The target is a sulfotransferase family 2 domain-containing protein from Reichenbachiella sp.

Target sequence: MEGMVAQHKAEALRLRDDLYFRKLKLFKYRIKNWYQPHRLEWSFVPFYAHKCIFVHIPKAAGIAISQSLFNNLGGGHETIQYYQEILKPSDFEHFYKFTIVRNPWDRLHSAYEYLKSGGFGPNDKTWFLNNLSTFKNFEDFVLNWLSKENSNAYIHFNPQVNFLKDQHGKINFDLIGRYETLSDDVDQIKQRLNIPHKLQNKNVNLKKRNYQEAYTKKMIEKVESVYSDDVKIFNYKFQ

Starting minibinder sequence: VTEEELDRAMEQLEREFFEFSERINRQLRASRPGDPDDLDDDADDDAVGALVPADVREPLRRRMEQHIEDLFRRLDEVAAQ

Every structure here is computed, and every change in binding is a model's prediction about the interface rather than a measurement.

The first design, E14Q/D45L, is computed to be favorable. In the binder's first helix, Gln14 keeps touching target Trp34 but gives up Phe27 and the salt bridge to Lys88. In the second helix, Leu45 trades a salt bridge with target Arg39 for packing against Arg39, Leu73 and Gly75. Nonpolar contact may be worth more here than charge pairing. This design becomes the template for further substitutions.

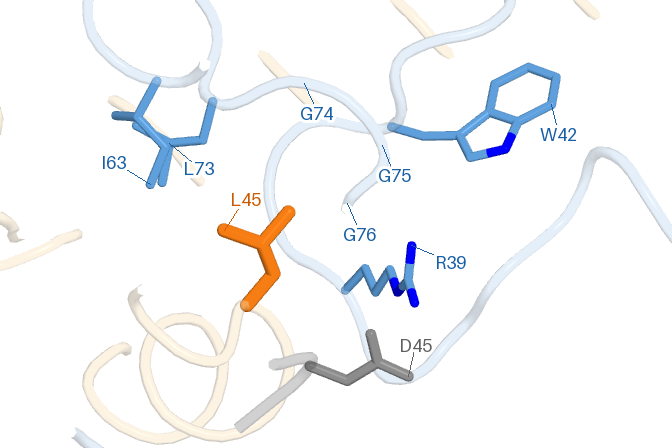
D45L, with the old side chain gray, the new one orange, and target residues including Arg39, Leu73 and Gly75 blue. Throughout, dashed lines are the polar contacts of just the one model drawn; only those that persist from model to model count as bonds in the text.

R32M/P36L leaves predicted binding essentially unchanged. In the loop after the binder's first helix, Met32 exchanges a salt bridge with target Glu41 for contact with Leu40, while Leu36 only grazes Gln67, where proline packed. Gains and losses may cancel, and the template stays.

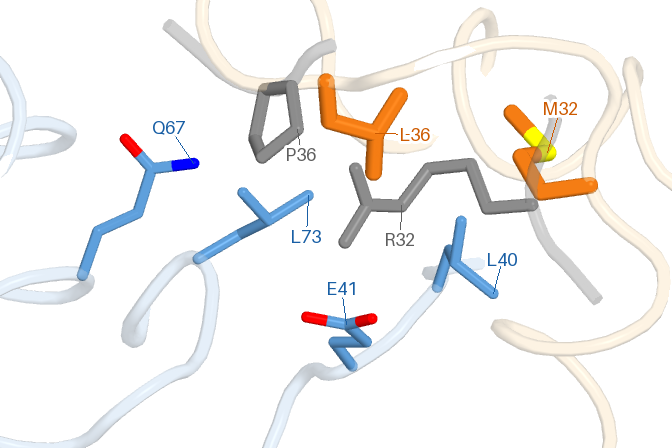
R32M and P36L near target Leu40, Glu41, Gln67 and Leu73.

For F17W/I68F, the predicted effect is strongly negative. Binder Phe17 and Ile68, in the first and third helices, both lie against target Ile31 and Tyr35. Trp17 loses Ile31 and Trp34, although Phe68 adds Lys32. This shared patch may lack room for larger rings.

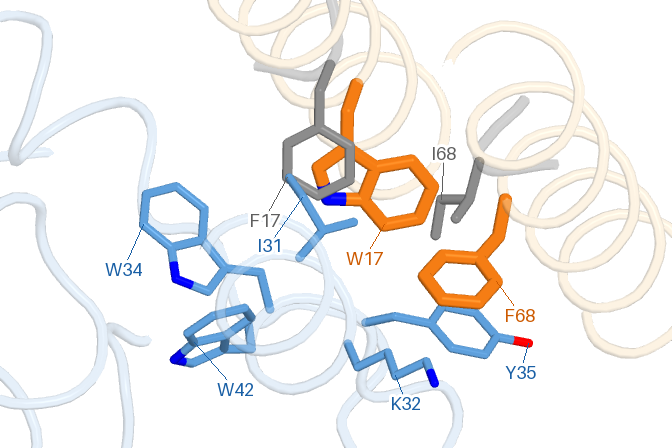
F17W and I68F beside target Ile31, Lys32, Trp34 and Tyr35.

R29N/D42I is computed to be very unfavorable. The binder's loop residue Asp42 hydrogen-bonds to target His77, His156 and the Lys59 backbone. An isoleucine side chain cannot do this, and Ile42 finds no lasting contact. Asn29, in the first helix, scarcely reaches target Glu41, and the binder shifts position.

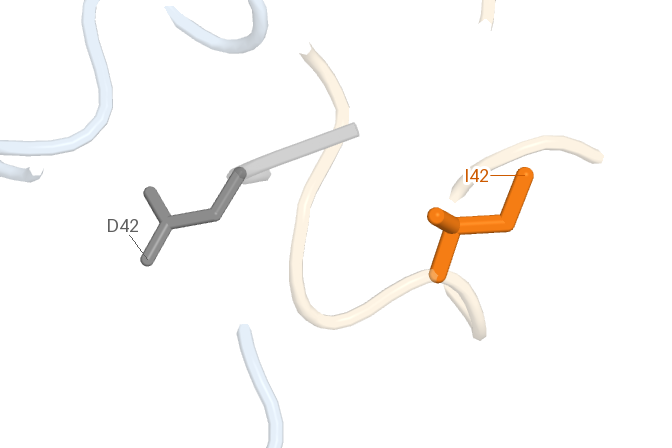
D42I, with the old binder laid onto the new pose and no target residue close enough to draw.

F18Y/E65Q has a negative predicted effect. Tyr18, in the binder's first helix, gains a hydrogen bond to target Tyr48 but loses Trp42. Gln65, in the third, loses the glutamate's hydrogen bond and packing with target Tyr35. The new bond apparently fails to cover these losses.

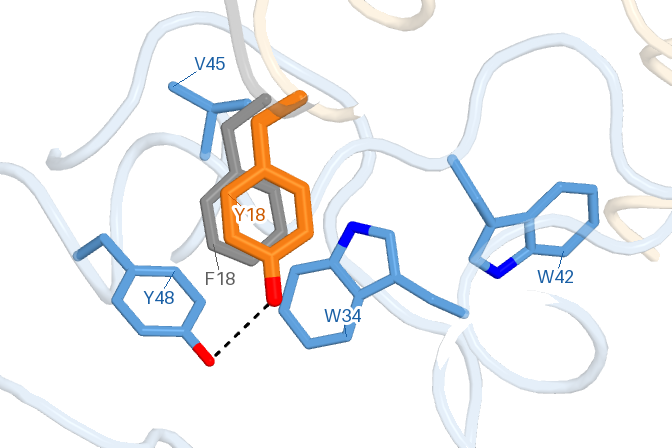
F18Y among target Trp34, Trp42, Val45 and Tyr48.

F18Y/L45M is also computed to be unfavorable. This time binder Tyr18 leaves target Trp34, Trp42 and Tyr48, keeping Val45 and meeting Pro46 and Ala49. Met45 retains target Arg39 but exchanges Leu73 and Gly75 for Trp42 and Gly76. Both tyrosine designs suggest that a hydroxyl suits this hydrophobic site poorly, though neither isolates it.

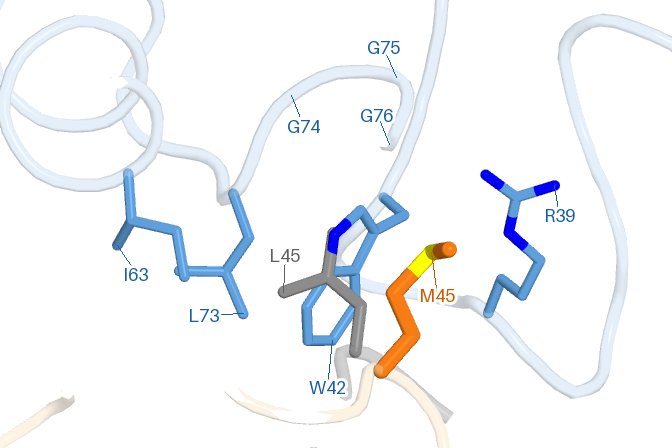
L45M near target Arg39, Trp42, Leu73, Gly75 and Gly76.

With D7Q/V52F, the predicted effect is negative. Neutral Gln7, in the binder's first helix, forfeits a salt bridge to target Lys23. Phe52, in the loop after the second helix, reaches target Glu41 where valine had no stable partner, but a ring against an acidic residue is probably poor compensation.

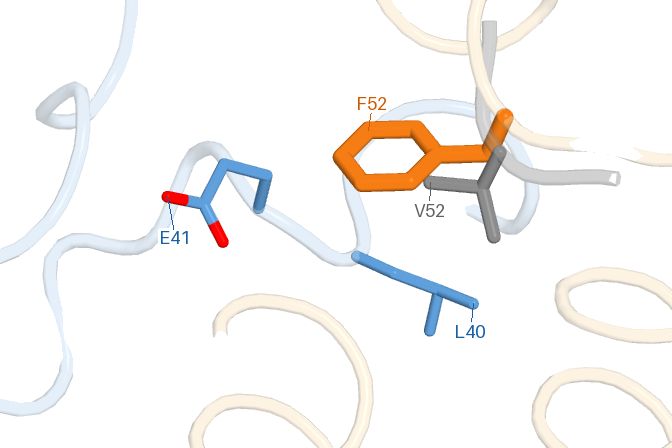
V52F beside target Leu40 and Glu41.

P36L/V52M is computed to be favorable. Binder Met52 packs against target Leu40, a good match for a flexible nonpolar chain, while Leu36 gives up Gln67 and only brushes Leu40. Binder Arg29 also gains a salt bridge to target Glu41, although Asp41 loses its contacts with target His56 and Lys59. Met52 is a plausible contributor, but is not tested alone. Both substitutions join the template.

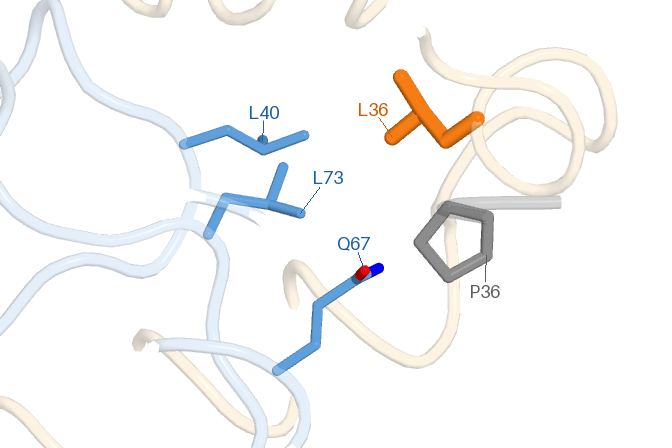
P36L near target Leu40, Gln67 and Leu73.

The predicted effect of F18Q/D44R is strongly negative. The model cannot place this binder reliably, so its contacts are unknown. In the template, Phe18 nestles among target Trp34, Phe44, Val45 and Tyr48, whereas loop residue Asp44 hardly meets the target. Losing the ring is a reasonable suspect, but the charge reversal may also matter.

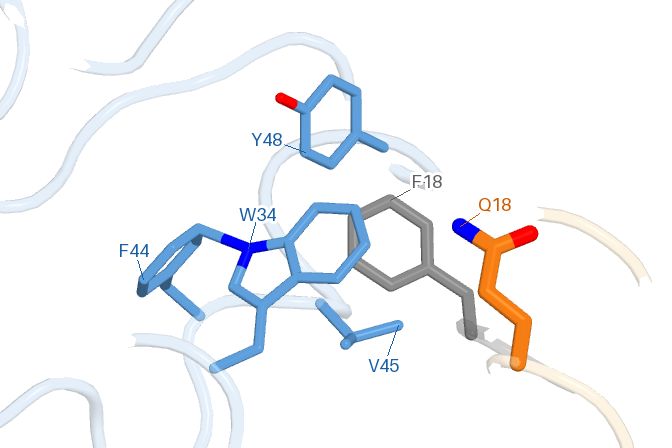
F18Q with target Trp34, Phe44, Val45 and Tyr48.

R29N/R61M is computed to be highly unfavorable. The short, neutral Asn29 loses the binder's salt bridge to target Glu41 and touches Asn72 instead. Met61, in the third helix, keeps target Pro37 and adds Leu40 and a hydrogen bond from its own backbone to Tyr35. Since position 61 gains contacts, the lost arginine at 29 seems the likelier cost.

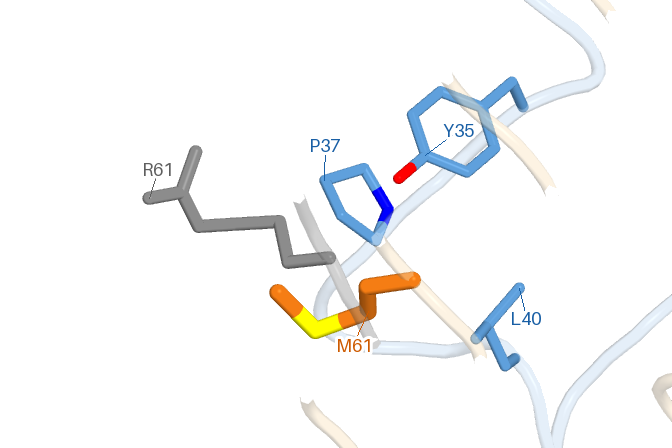
R61M near target Tyr35, Pro37 and Leu40.

For F18Q/S31A, the prediction is again very unfavorable. Binder Gln18 keeps only Tyr48 of the target's hydrophobic cluster. Position 31, at the end of the first helix, has no persistent target contact with either side chain, which points toward the missing phenylalanine.

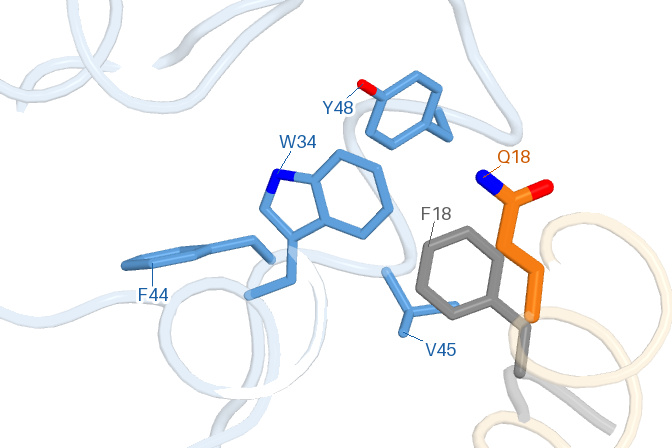
F18Q beside target Trp34, Phe44, Val45 and Tyr48.

F18Q/R29N has a negative predicted effect. Binder Gln18 holds target Trp34 and Tyr48 but loses Phe44 and Val45, while Asn29 trades target Glu41 for a hydrogen bond to the Asn71 backbone. These contacts may explain why the penalty is milder than in earlier designs carrying either substitution.

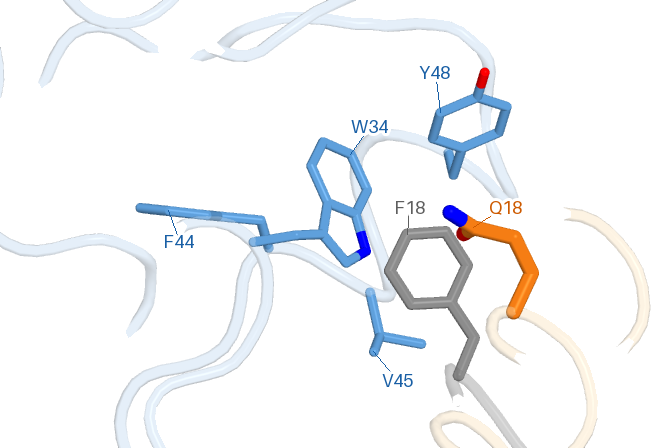
F18Q against target Trp34, Phe44, Val45 and Tyr48.

N25F/L75R is computed to be strongly unfavorable, and no dependable complex emerges. In the template's first helix, Asn25 hydrogen-bonds to the backbone of target Glu41 and Trp42, which a phenyl ring cannot do. In the third, Leu75 lies on target Leu24 and Phe27, a greasy surface presumably ill suited to arginine's charge.

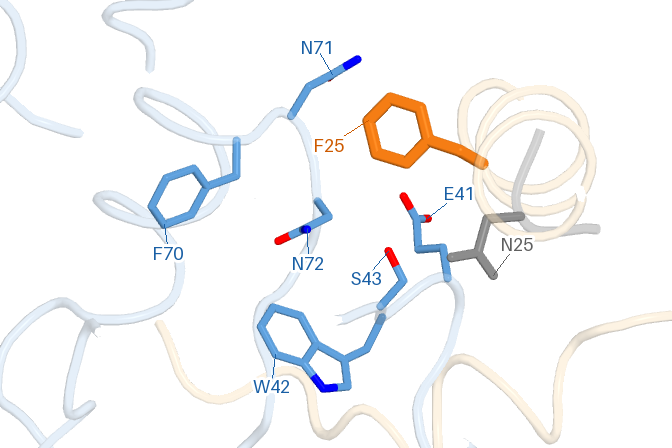
N25F laid onto the template's pose, near target Glu41, Trp42 and Ser43.

For L28K/R61M, the predicted effect is positive. In the binder's first helix, Lys28 replaces packing on target Leu40 with a hydrogen bond to the Arg39 backbone, whose carbonyl is a natural partner for an amine. Met61 keeps target Pro37 and again bonds through its backbone to Tyr35, now with binder Arg29 intact. Binder Asp41 also regains target His56 and Lys59. The credit cannot be divided, and the template takes both substitutions.

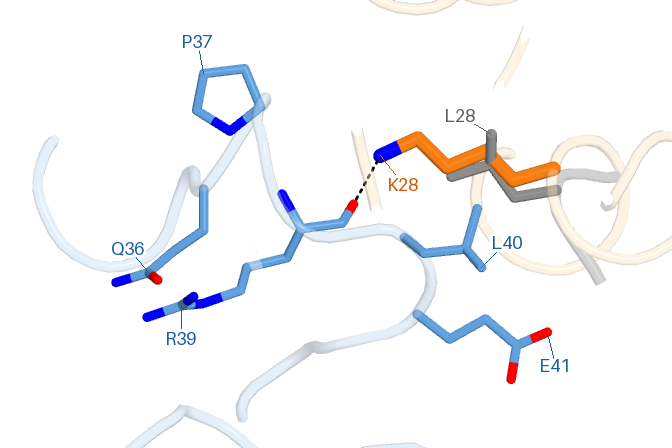
L28K beside target Arg39, Leu40 and Glu41.

F18K/D44E has a large negative predicted effect, leaving the binder's placement uncertain. D44E only lengthens a side chain at the fringe of the interface. F18K puts a charge where the ring meets the target's hydrophobic cluster, and so is the more probable cause.

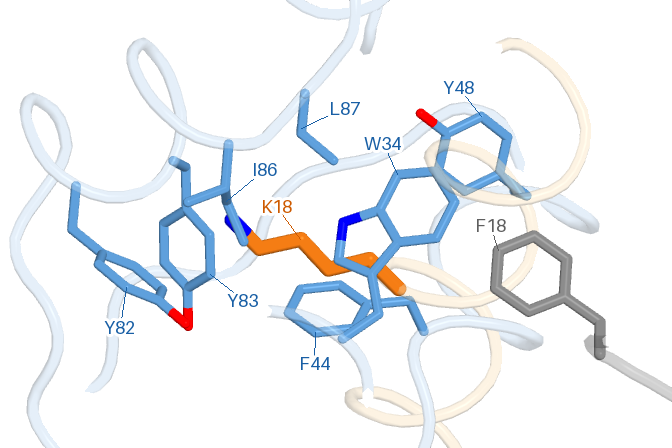
F18K laid onto the template's pose, with target residues including Trp34, Phe44 and Tyr48.

Q14E/V48N is computed to be very unfavorable, and the binder moves. Glu14 restores the salt bridge to target Lys88 and hydrogen-bonds to Tyr48, but leaves Trp34 and approaches the like-charged Asp91. In the binder's second helix, polar Asn48 loses valine's packing on target Leu40 and Phe120. Repulsion and lost hydrophobic contact could both contribute.

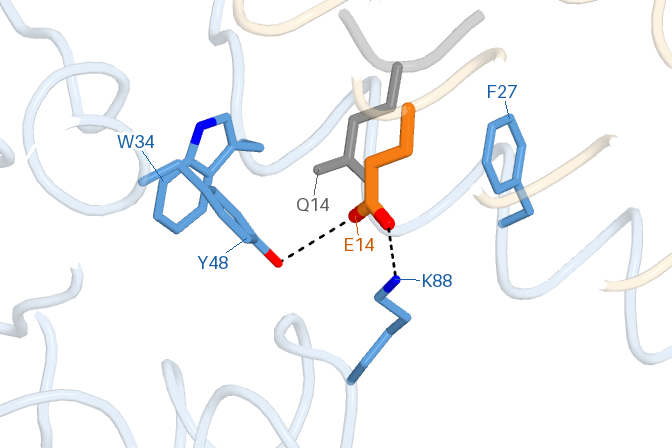
Q14E among target Phe27, Trp34, Tyr48 and Lys88.

The best design overall carries E14Q/L28K/P36L/D45L/V52M/R61M. Its interface is modelled with confidence, and its predicted binding is far better than that of the starting design.

Final sequence: VTEEELDRAMEQLQREFFEFSERINRQKRASRPGDLDDLDDDADLDAVGALMPADVREPLMRRMEQHIEDLFRRLDEVAAQ

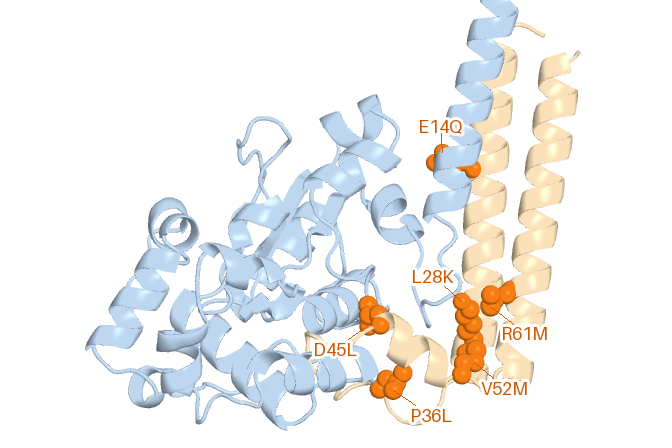
The final complex, with the target pale blue, the binder pale orange and the substituted side chains as orange spheres.

Because the substitutions come in pairs, the preferences at individual positions remain inferences. The predictions favor a hydrophobic binder face, with Phe18 against target Trp34, Phe44, Val45 and Tyr48, Phe17 and Ile68 against Ile31 and Tyr35, and Leu75 against Leu24 and Phe27. They also favor nonpolar Leu45, Val48, Met52 and Met61 along target Pro37, Arg39, Leu40, Leu73 and Phe120, and a neutral glutamine at 14.

Around this packing, the predictions favor well-matched polar groups. Binder Asp41 and Asp42 engage the target loop around Lys59, Asp7 pairs with target Lys23, Arg29 with target Glu41, and Glu65 with target Tyr35, while Asn25 and Lys28 bond to the target's backbone. The changes to avoid, by these predictions, are tyrosine, glutamine or lysine at 18, asparagine at 29, joint enlargement of 17 and 68, polar groups at 48 or 75, and nonpolar replacements at 25 or 42.